The nanobody covered a mixed surface on the DUF2750 domain-containing protein from the Vibrio harveyi group: a patch of aromatic and aliphatic side chains, a loop bearing positive charges, and an acidic stretch near exposed backbone.

Target sequence: MIHNEQDFRDWLDAQLSEDIPERIIAFNINIYESPFLIEIVGSEEFDLDNEDWACNEDWLPKKRQIEVSESLFGSSWQTAEQTLCQFTKQYVNSCCSISQKALSNKSLSIGFVDGNLNIVKHT

Starting nanobody: QVQLVESGGGLVQPGGSLRLSCAASGFTSDFRRMNWYRQVPGQGLEWVTSIFVDGNTFYADSVKGRFTVSRDNPKSTVSLQMNSLKPEDTGVYYCMAPDRYTRKKEHWGQGTQVTVSS

Backbone model:
Amino acid sequence: MIHNEQDFRDWLDAQLSEDIPERIIAFNINIYESPFLIEIVGSEEFDLDNEDWACNEDWLPKKRQIEVSESLFGSSWQTAEQTLCQFTKQYVNSCCSISQKALSNKSLSIGFVDGNLNIVKHT
Amino acid sequence: QVQLVESGGGLVQPGGSLRLSCAASGFTSDFRRMNWYRQVPGQGLEWVTSIFVDGNTFYADSVKGRFTVSRDNPKSTVSLQMNSLKPEDTGVYYCMAPDRYTRKKEHWGQGTQVTVSS
Repeated sequence: MIHNEQDFRDWLDAQLSEDIPERIIAFNINIYESPFLIEIVGSEEFDLDNEDWACNEDWLPKKRQIEVSESLFGSSWQTAEQTLCQFTKQYVNSCCSISQKALSNKSLSIGFVDGNLNIVKHT
Repeated sequence: QVQLVESGGGLVQPGGSLRLSCAASGFTSDFRRMNWYRQVPGQGLEWVTSIFVDGNTFYADSVKGRFTVSRDNPKSTVSLQMNSLKPEDTGVYYCMAPDRYTRKKEHWGQGTQVTVSS
């Protein structure tokens, strides 16, 4: 369902437009290789040095997972991670009001569920 | 301590069926997802199917339409119904669940042998 950066931005806007409890201070985007899909979850905790907070599911959007086109996977999981990480960085730096409001004073990460986290934004 | 135990493997002729089970113990809550993998002779470990806590299921193209994954939450088990079995389905089948609280930690069963041979 996500074929390009615009689809990714539209997806994040939709997720972050839901009512999110104020106690949520961090978000993590999980990437699954098999099948290739992504999801975002919210956490009441954040820690730069210990990635276990990313296992928290203190907030979940109504529609949790979305499939990502295999064309975005590229030649390797490393390429797929770099692409999605770049999309996430561009989203955070955008002038979109939803992004600015939902992510104000909050942390955001992205990574494969079996890999390291990429911290895109932190407080 | 989380433990996963597979059962239900065996020898079957092509076109036959088997039902595997993965019994989970030591979880304080439902696992987030459960996965089936297989080790096919002469090949690496291959993802077969996943079932998420919300009931969403996903299948590798090689098994889609032939295999069905399901869970029985009261029994803390996940089952894999394998129909229309082919010789290329031969292998050791493992269930795997990610740890609920520790990132990059996985729990694996010991595996169950499936042999499809005429």

Numbering runs sequentially along each chain, without an antibody scheme. Structures and outcomes were computed rather than measured, with each outcome reflecting how a prediction model scored the interface. Every mutant was built from and compared with the parent, the best design up to that point.

## Mutant 1: F58Y

The binder's Phe58, in CDR2, rested against target Pro35 and Leu37. With tyrosine there, the mutant scored above the parent and replaced it. Tyr58 kept the same partners, while binder Phe52 gained contact with target Leu37. The added hydroxyl made no evident bond, so the benefit may have come from subtly adjusted packing.

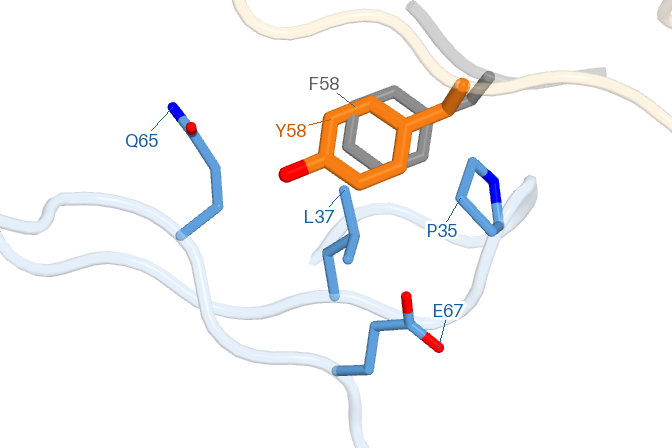
F58Y, with the old side chain in gray, the new one in orange, and target Pro35, Leu37, Gln65 and Glu67 in blue. Throughout, dashed lines are the polar contacts of just the one model drawn; the description keeps to bonds found in a majority of the models.

## Mutant 2: F52M

Methionine replaced CDR2's Phe52, whose ring lay against target Tyr32, Leu37 and Gln65. The mutant scored far below the parent and was dropped. Met52 retained only Gln65, suggesting that in this background the flexible chain covered the hydrophobic patch less well than the ring.

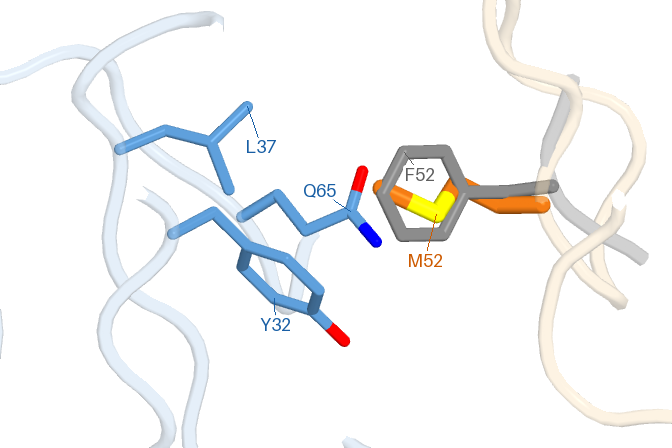
F52M beside target Tyr32, Leu37 and Gln65.

## Mutant 3: K104D

In CDR3, Lys104 formed a salt bridge with target Glu51, hydrogen-bonded to Asn116 and touched Asp114 and Gly115. The change to aspartate underperformed in silico and was discarded. Asp104 found a hydrogen bond to the target's Gly115 backbone but placed negative charge near Glu51, probably turning attraction into repulsion.

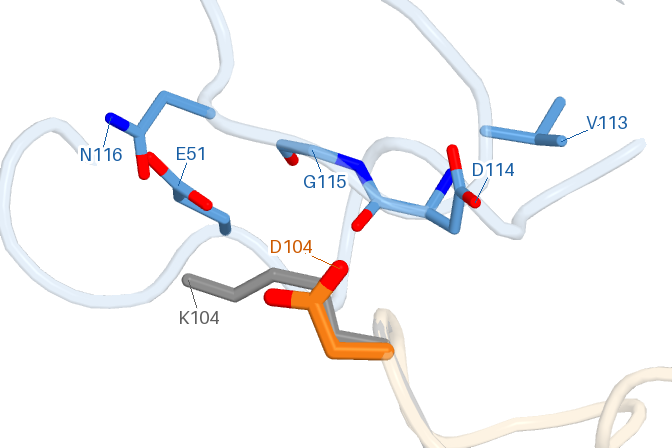
K104D with target Glu51, Asp114, Gly115 and Asn116.

## Mutant 4: R33Y

Arg33, in CDR1, leaned on target Tyr32. The tyrosine mutant scored about level with the parent, which stayed. Tyr33 made the same contact, so a positive charge seemed unnecessary here.

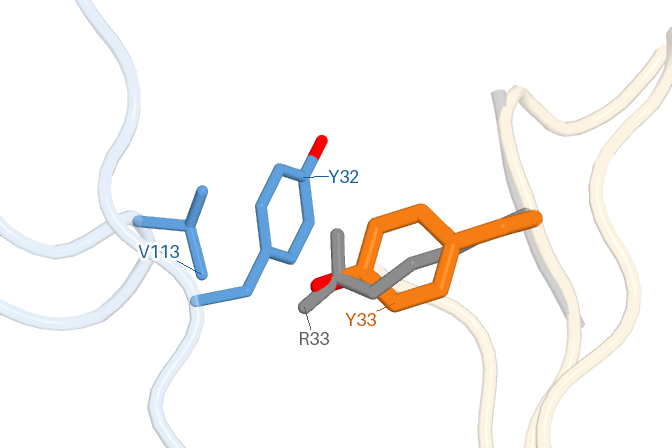
R33Y near target Tyr32 and Val113.

## Mutant 5: Y58W

This change enlarged the binder's Tyr58, which sat on target Pro35 and Leu37, to tryptophan. The score hardly moved, and tyrosine remained. Trp58 also reached target Glu67, but binder Phe52 lost target Leu37, among other small shifts. Gains and losses may have cancelled.

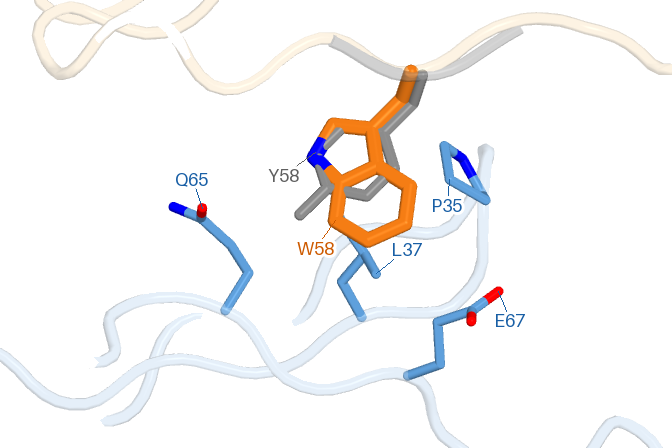
Y58W against target Pro35, Leu37, Gln65 and Glu67.

## Mutant 6: R33I

Isoleucine took the place of binder Arg33, which contacted target Tyr32. This mutant outperformed the parent in silico and was carried forward. Ile33 still touched Tyr32, and the differences lay elsewhere: binder Tyr58 reached target Glu67, while binder Arg100 gained packing and a salt bridge at target Glu57 as binder Arg32 lost its packing there. A side chain more compact than arginine or tyrosine may have let neighboring loops settle.

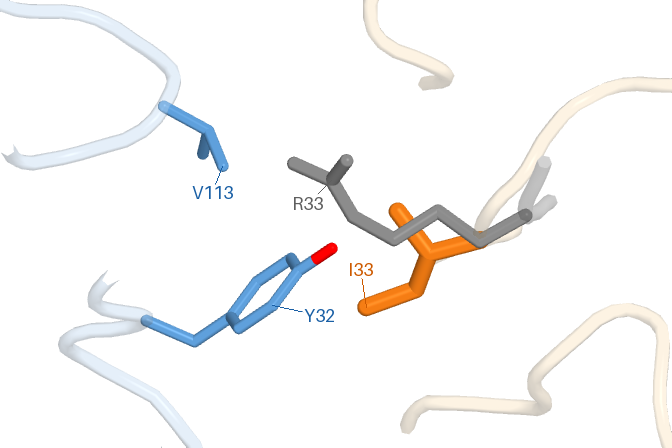
R33I near target Tyr32 and Val113.

## Mutant 7: F52M, V53P, K104G

In the parent, Phe52 contacted target Tyr32, Leu37 and Gln65, its CDR2 neighbor Val53 grazed target Arg64, and Lys104 engaged target Glu51, Gly115 and Asn116. The combined changes scored below the parent and were not kept. Met52 and Pro53 preserved their predecessors' contacts, but Gly104 only brushed target Val113 and Asp114. Binder Asn56 and Arg100 also lost their respective links to target Gln65 and Glu57. Lost polar contacts plausibly mattered, though no single change could be blamed.

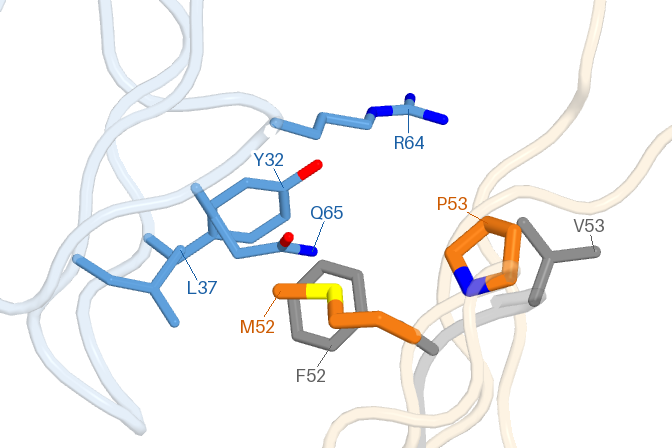
F52M and V53P with target Tyr32, Leu37, Arg64 and Gln65.

## Mutant 8: F52L, N56Y, Y58W

These changes all fell in CDR2, where Phe52 met target Tyr32, Leu37 and Gln65, Asn56 hydrogen-bonded to target Gln65, and Tyr58 covered target Pro35, Leu37 and Glu67. The mutant underperformed heavily in silico and was rejected. The model could not place it reliably, leaving no contacts to interpret. Since Y58W alone had been tolerated earlier, the other changes or the combination were likelier causes.

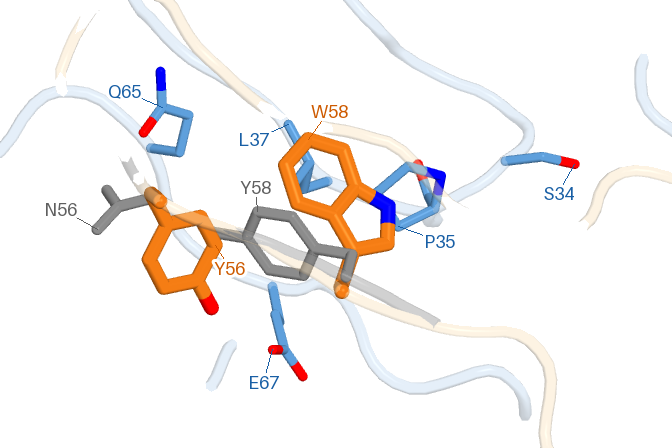
Y58W and N56Y laid onto the parent's pose, with target Ser34, Pro35, Leu37, Gln65 and Glu67.

## Mutant 9: Y101F

This change removed the hydroxyl from CDR3's Tyr101, which only skimmed target Asp52 and Cys55. Mutant and parent scored much alike, so the parent stood. Phe101 was just as peripheral, suggesting that the hydroxyl contributed little.

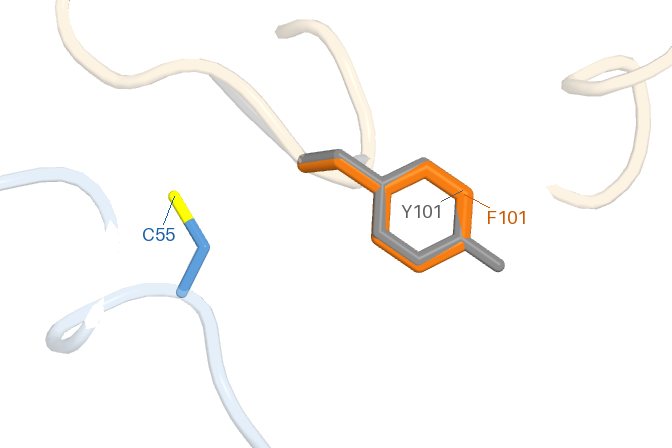
Y101F beside target Cys55.

## Mutant 10: F52Y, D54Y, Y58M

The binder's Phe52 and Tyr58 together spanned target Tyr32, Pro35, Leu37, Gln65 and Glu67, while CDR2's Asp54 lightly touched target Arg64 and Gln65. Changing all three put the score far below the parent's, and none was retained. The predicted placement was too uncertain for contacts to explain the loss.

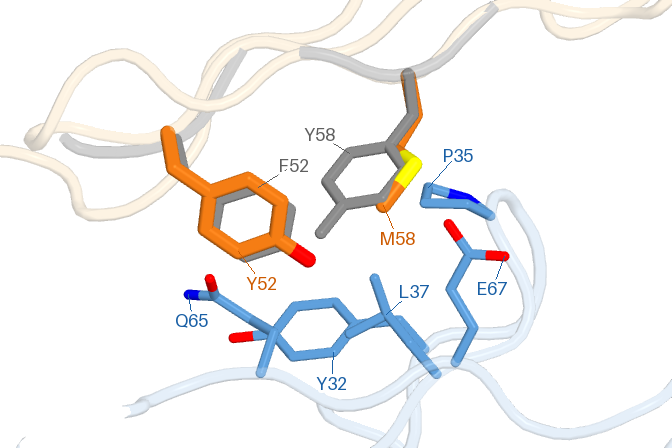
F52Y and Y58M laid onto the parent's pose, with target Tyr32, Pro35, Leu37, Gln65 and Glu67.

## Mutant 11: Y58I

Binder Tyr58, lying across target Pro35, Leu37 and Glu67, became isoleucine. The mutant underperformed in silico by a wide margin and was set aside. Ile58 held Pro35 and Leu37 but missed Glu67, and salt bridges from binder Arg32 to target Glu39 and binder Arg100 to target Glu57 disappeared. Hydrophobicity alone apparently could not replace an aromatic ring's reach and flat face.

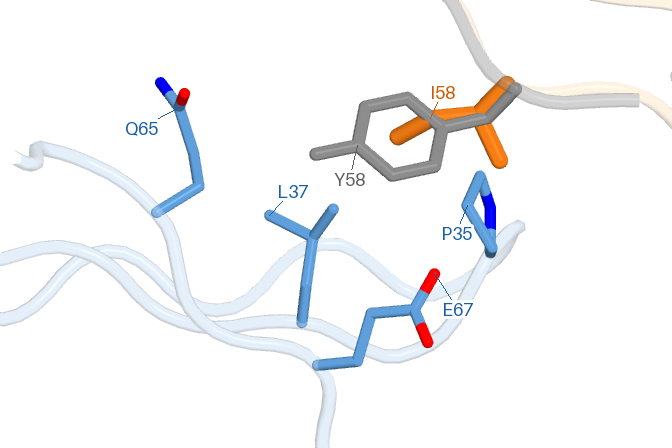
Y58I against target Pro35, Leu37, Gln65 and Glu67.

## Mutant 12: F52M, V53P, N56D

Before these CDR2 changes, Phe52 rested on target Tyr32, Leu37 and Gln65, Val53 brushed target Arg64, and Asn56 hydrogen-bonded to target Gln65. The mutant scored above the parent, and all three changes were carried forward.

Met52 touched only Gln65, and Pro53 remained marginal. Asp56, however, kept the hydrogen bond and added a salt bridge to target Lys63, which binder Asp54 now paired with too. Binder Ser50 and Arg32 gained packing against target Pro35 and Glu57, respectively. Because F52M alone had been costly, the new charge pairing may have compensated for it, although this mutant could not separate the contributions.

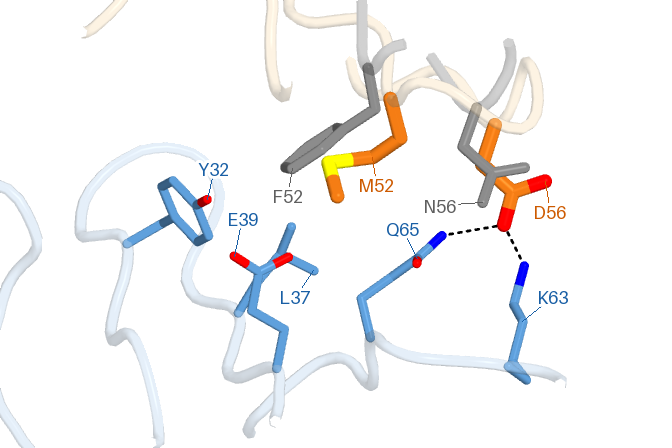
F52M and N56D with target Tyr32, Leu37, Glu39, Lys63 and Gln65.

## Mutant 13: Y58S, T102I, R103G

Binder Tyr58 covered target Pro35, Leu37 and Glu67, and CDR3's Thr102 grazed target Asp52 and Cys55. Its neighbor Arg103 paired with target Glu51, lay against Cys55 and Leu117, and hydrogen-bonded to Asp52, Phe112 and Gly115. The mutant scored far below the parent and went no further. No dependable binding geometry emerged, plausibly because large side chains had been stripped from both CDR2 and CDR3.

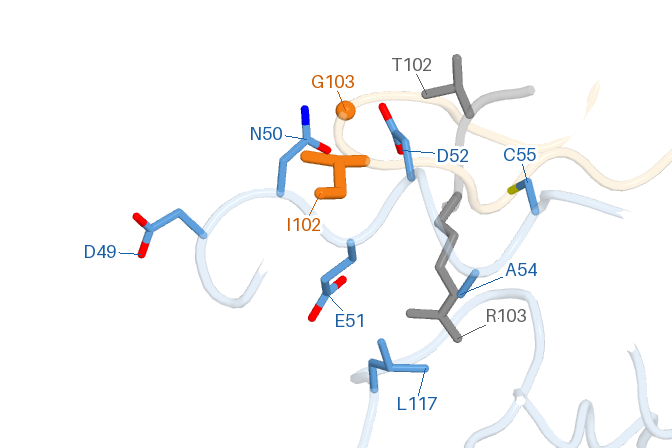
R103G and T102I laid onto the parent's pose, near target Glu51, Asp52, Cys55 and Leu117.

## Mutant 14: R100Q

Glutamine replaced CDR3's Arg100, which hydrogen-bonded to the target's Cys55 backbone and touched Glu57. The score was essentially unchanged, and arginine stayed. Gln100 made only glancing contact with Cys55, and binder Lys104 lost its hydrogen bond to target Asn116. These interactions therefore appeared dispensable in this parent.

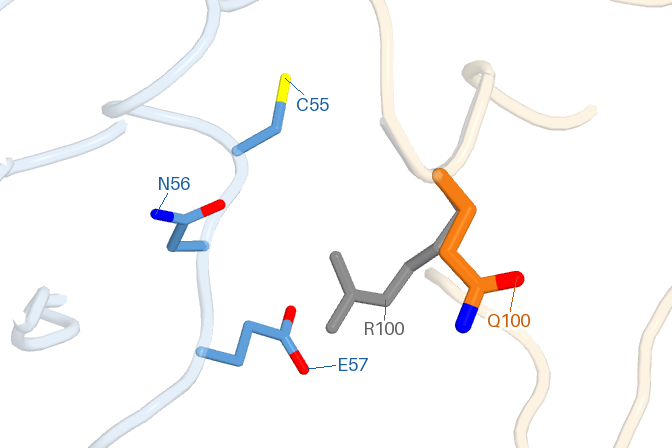
R100Q beside target Cys55, Asn56 and Glu57.

## Mutant 15: R103M

Binder Arg103 nestled among target Glu51, Cys55 and Leu117, forming a salt bridge with Glu51 and hydrogen bonds to the backbone of Phe112 and Gly115. Its own backbone bonded to target Asp52. Methionine here underperformed drastically in silico and was not adopted. The model found no trustworthy arrangement for the complex. Methionine offers a long chain without arginine's charge or side-chain hydrogen-bond donors, so the guanidinium group was probably the key loss.

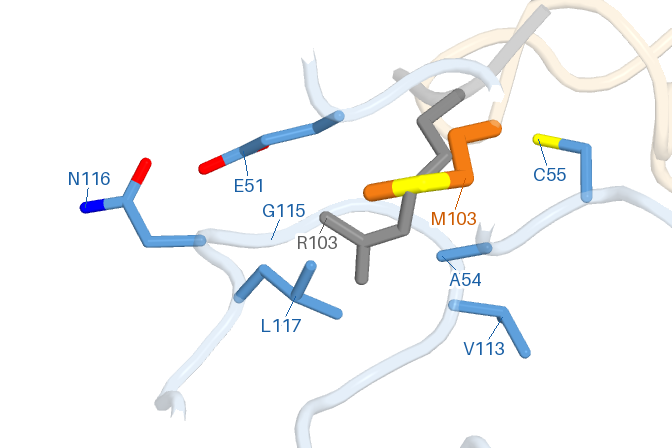
R103M laid onto the parent's pose, near target Glu51, Cys55, Gly115 and Leu117.

## Mutant 16: D56N

Binder Asp56, which paired with target Lys63 and hydrogen-bonded to Gln65, reverted to asparagine. The reversion scored below the parent, so aspartate remained. Asn56 scarcely reached Gln65, binder Asp54 lost both Lys63 and Gln65, and binder Ser50 left target Pro35. As the two side chains are nearly the same size, the negative charge likely helped hold CDR2 in place.

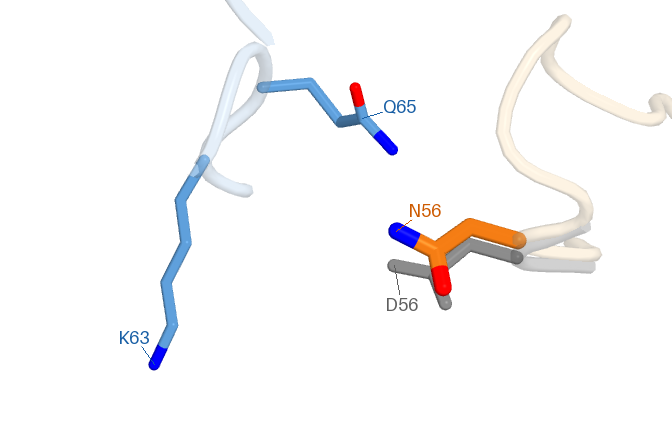
D56N with target Lys63 and Gln65.

## The resulting design

Mutant 12 was the best overall. Carrying R33I, F52M, V53P, N56D and F58Y, it scored far above the starting nanobody, and its interface was predicted with confidence.

Final sequence: QVQLVESGGGLVQPGGSLRLSCAASGFTSDFRIMNWYRQVPGQGLEWVTSIMPDGDTYYADSVKGRFTVSRDNPKSTVSLQMNSLKPEDTGVYYCMAPDRYTRKKEHWGQGTQVTVSS

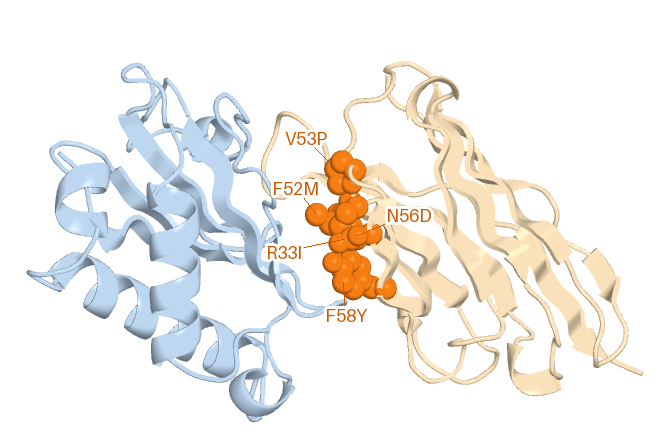
The final complex, with the target in pale blue, the binder in pale orange, and side chains that differ from the start as orange spheres.

## What this target wants

In CDR3, the predictions favored arginine at 103, reaching target Glu51 and the backbone of Phe112 and Gly115, with lysine at 104 also facing Glu51. In CDR2, they favored tyrosine or tryptophan at 58 over target Pro35 and Leu37, and aspartate at 56 opposite target Lys63. In CDR1, compact isoleucine was preferred at 33, against target Tyr32. Binder Arg32 and framework Trp47 also contributed contacts but were never varied, while binder positions 100 and 101 tolerated the changes tried.

The predictions argued against removing the binder's Arg103, placing an acid at 104, neutralizing Asp56 or giving up the ring at 58. Replacing Phe52 called for caution: methionine scored well there only alongside both Pro53 and Asp56.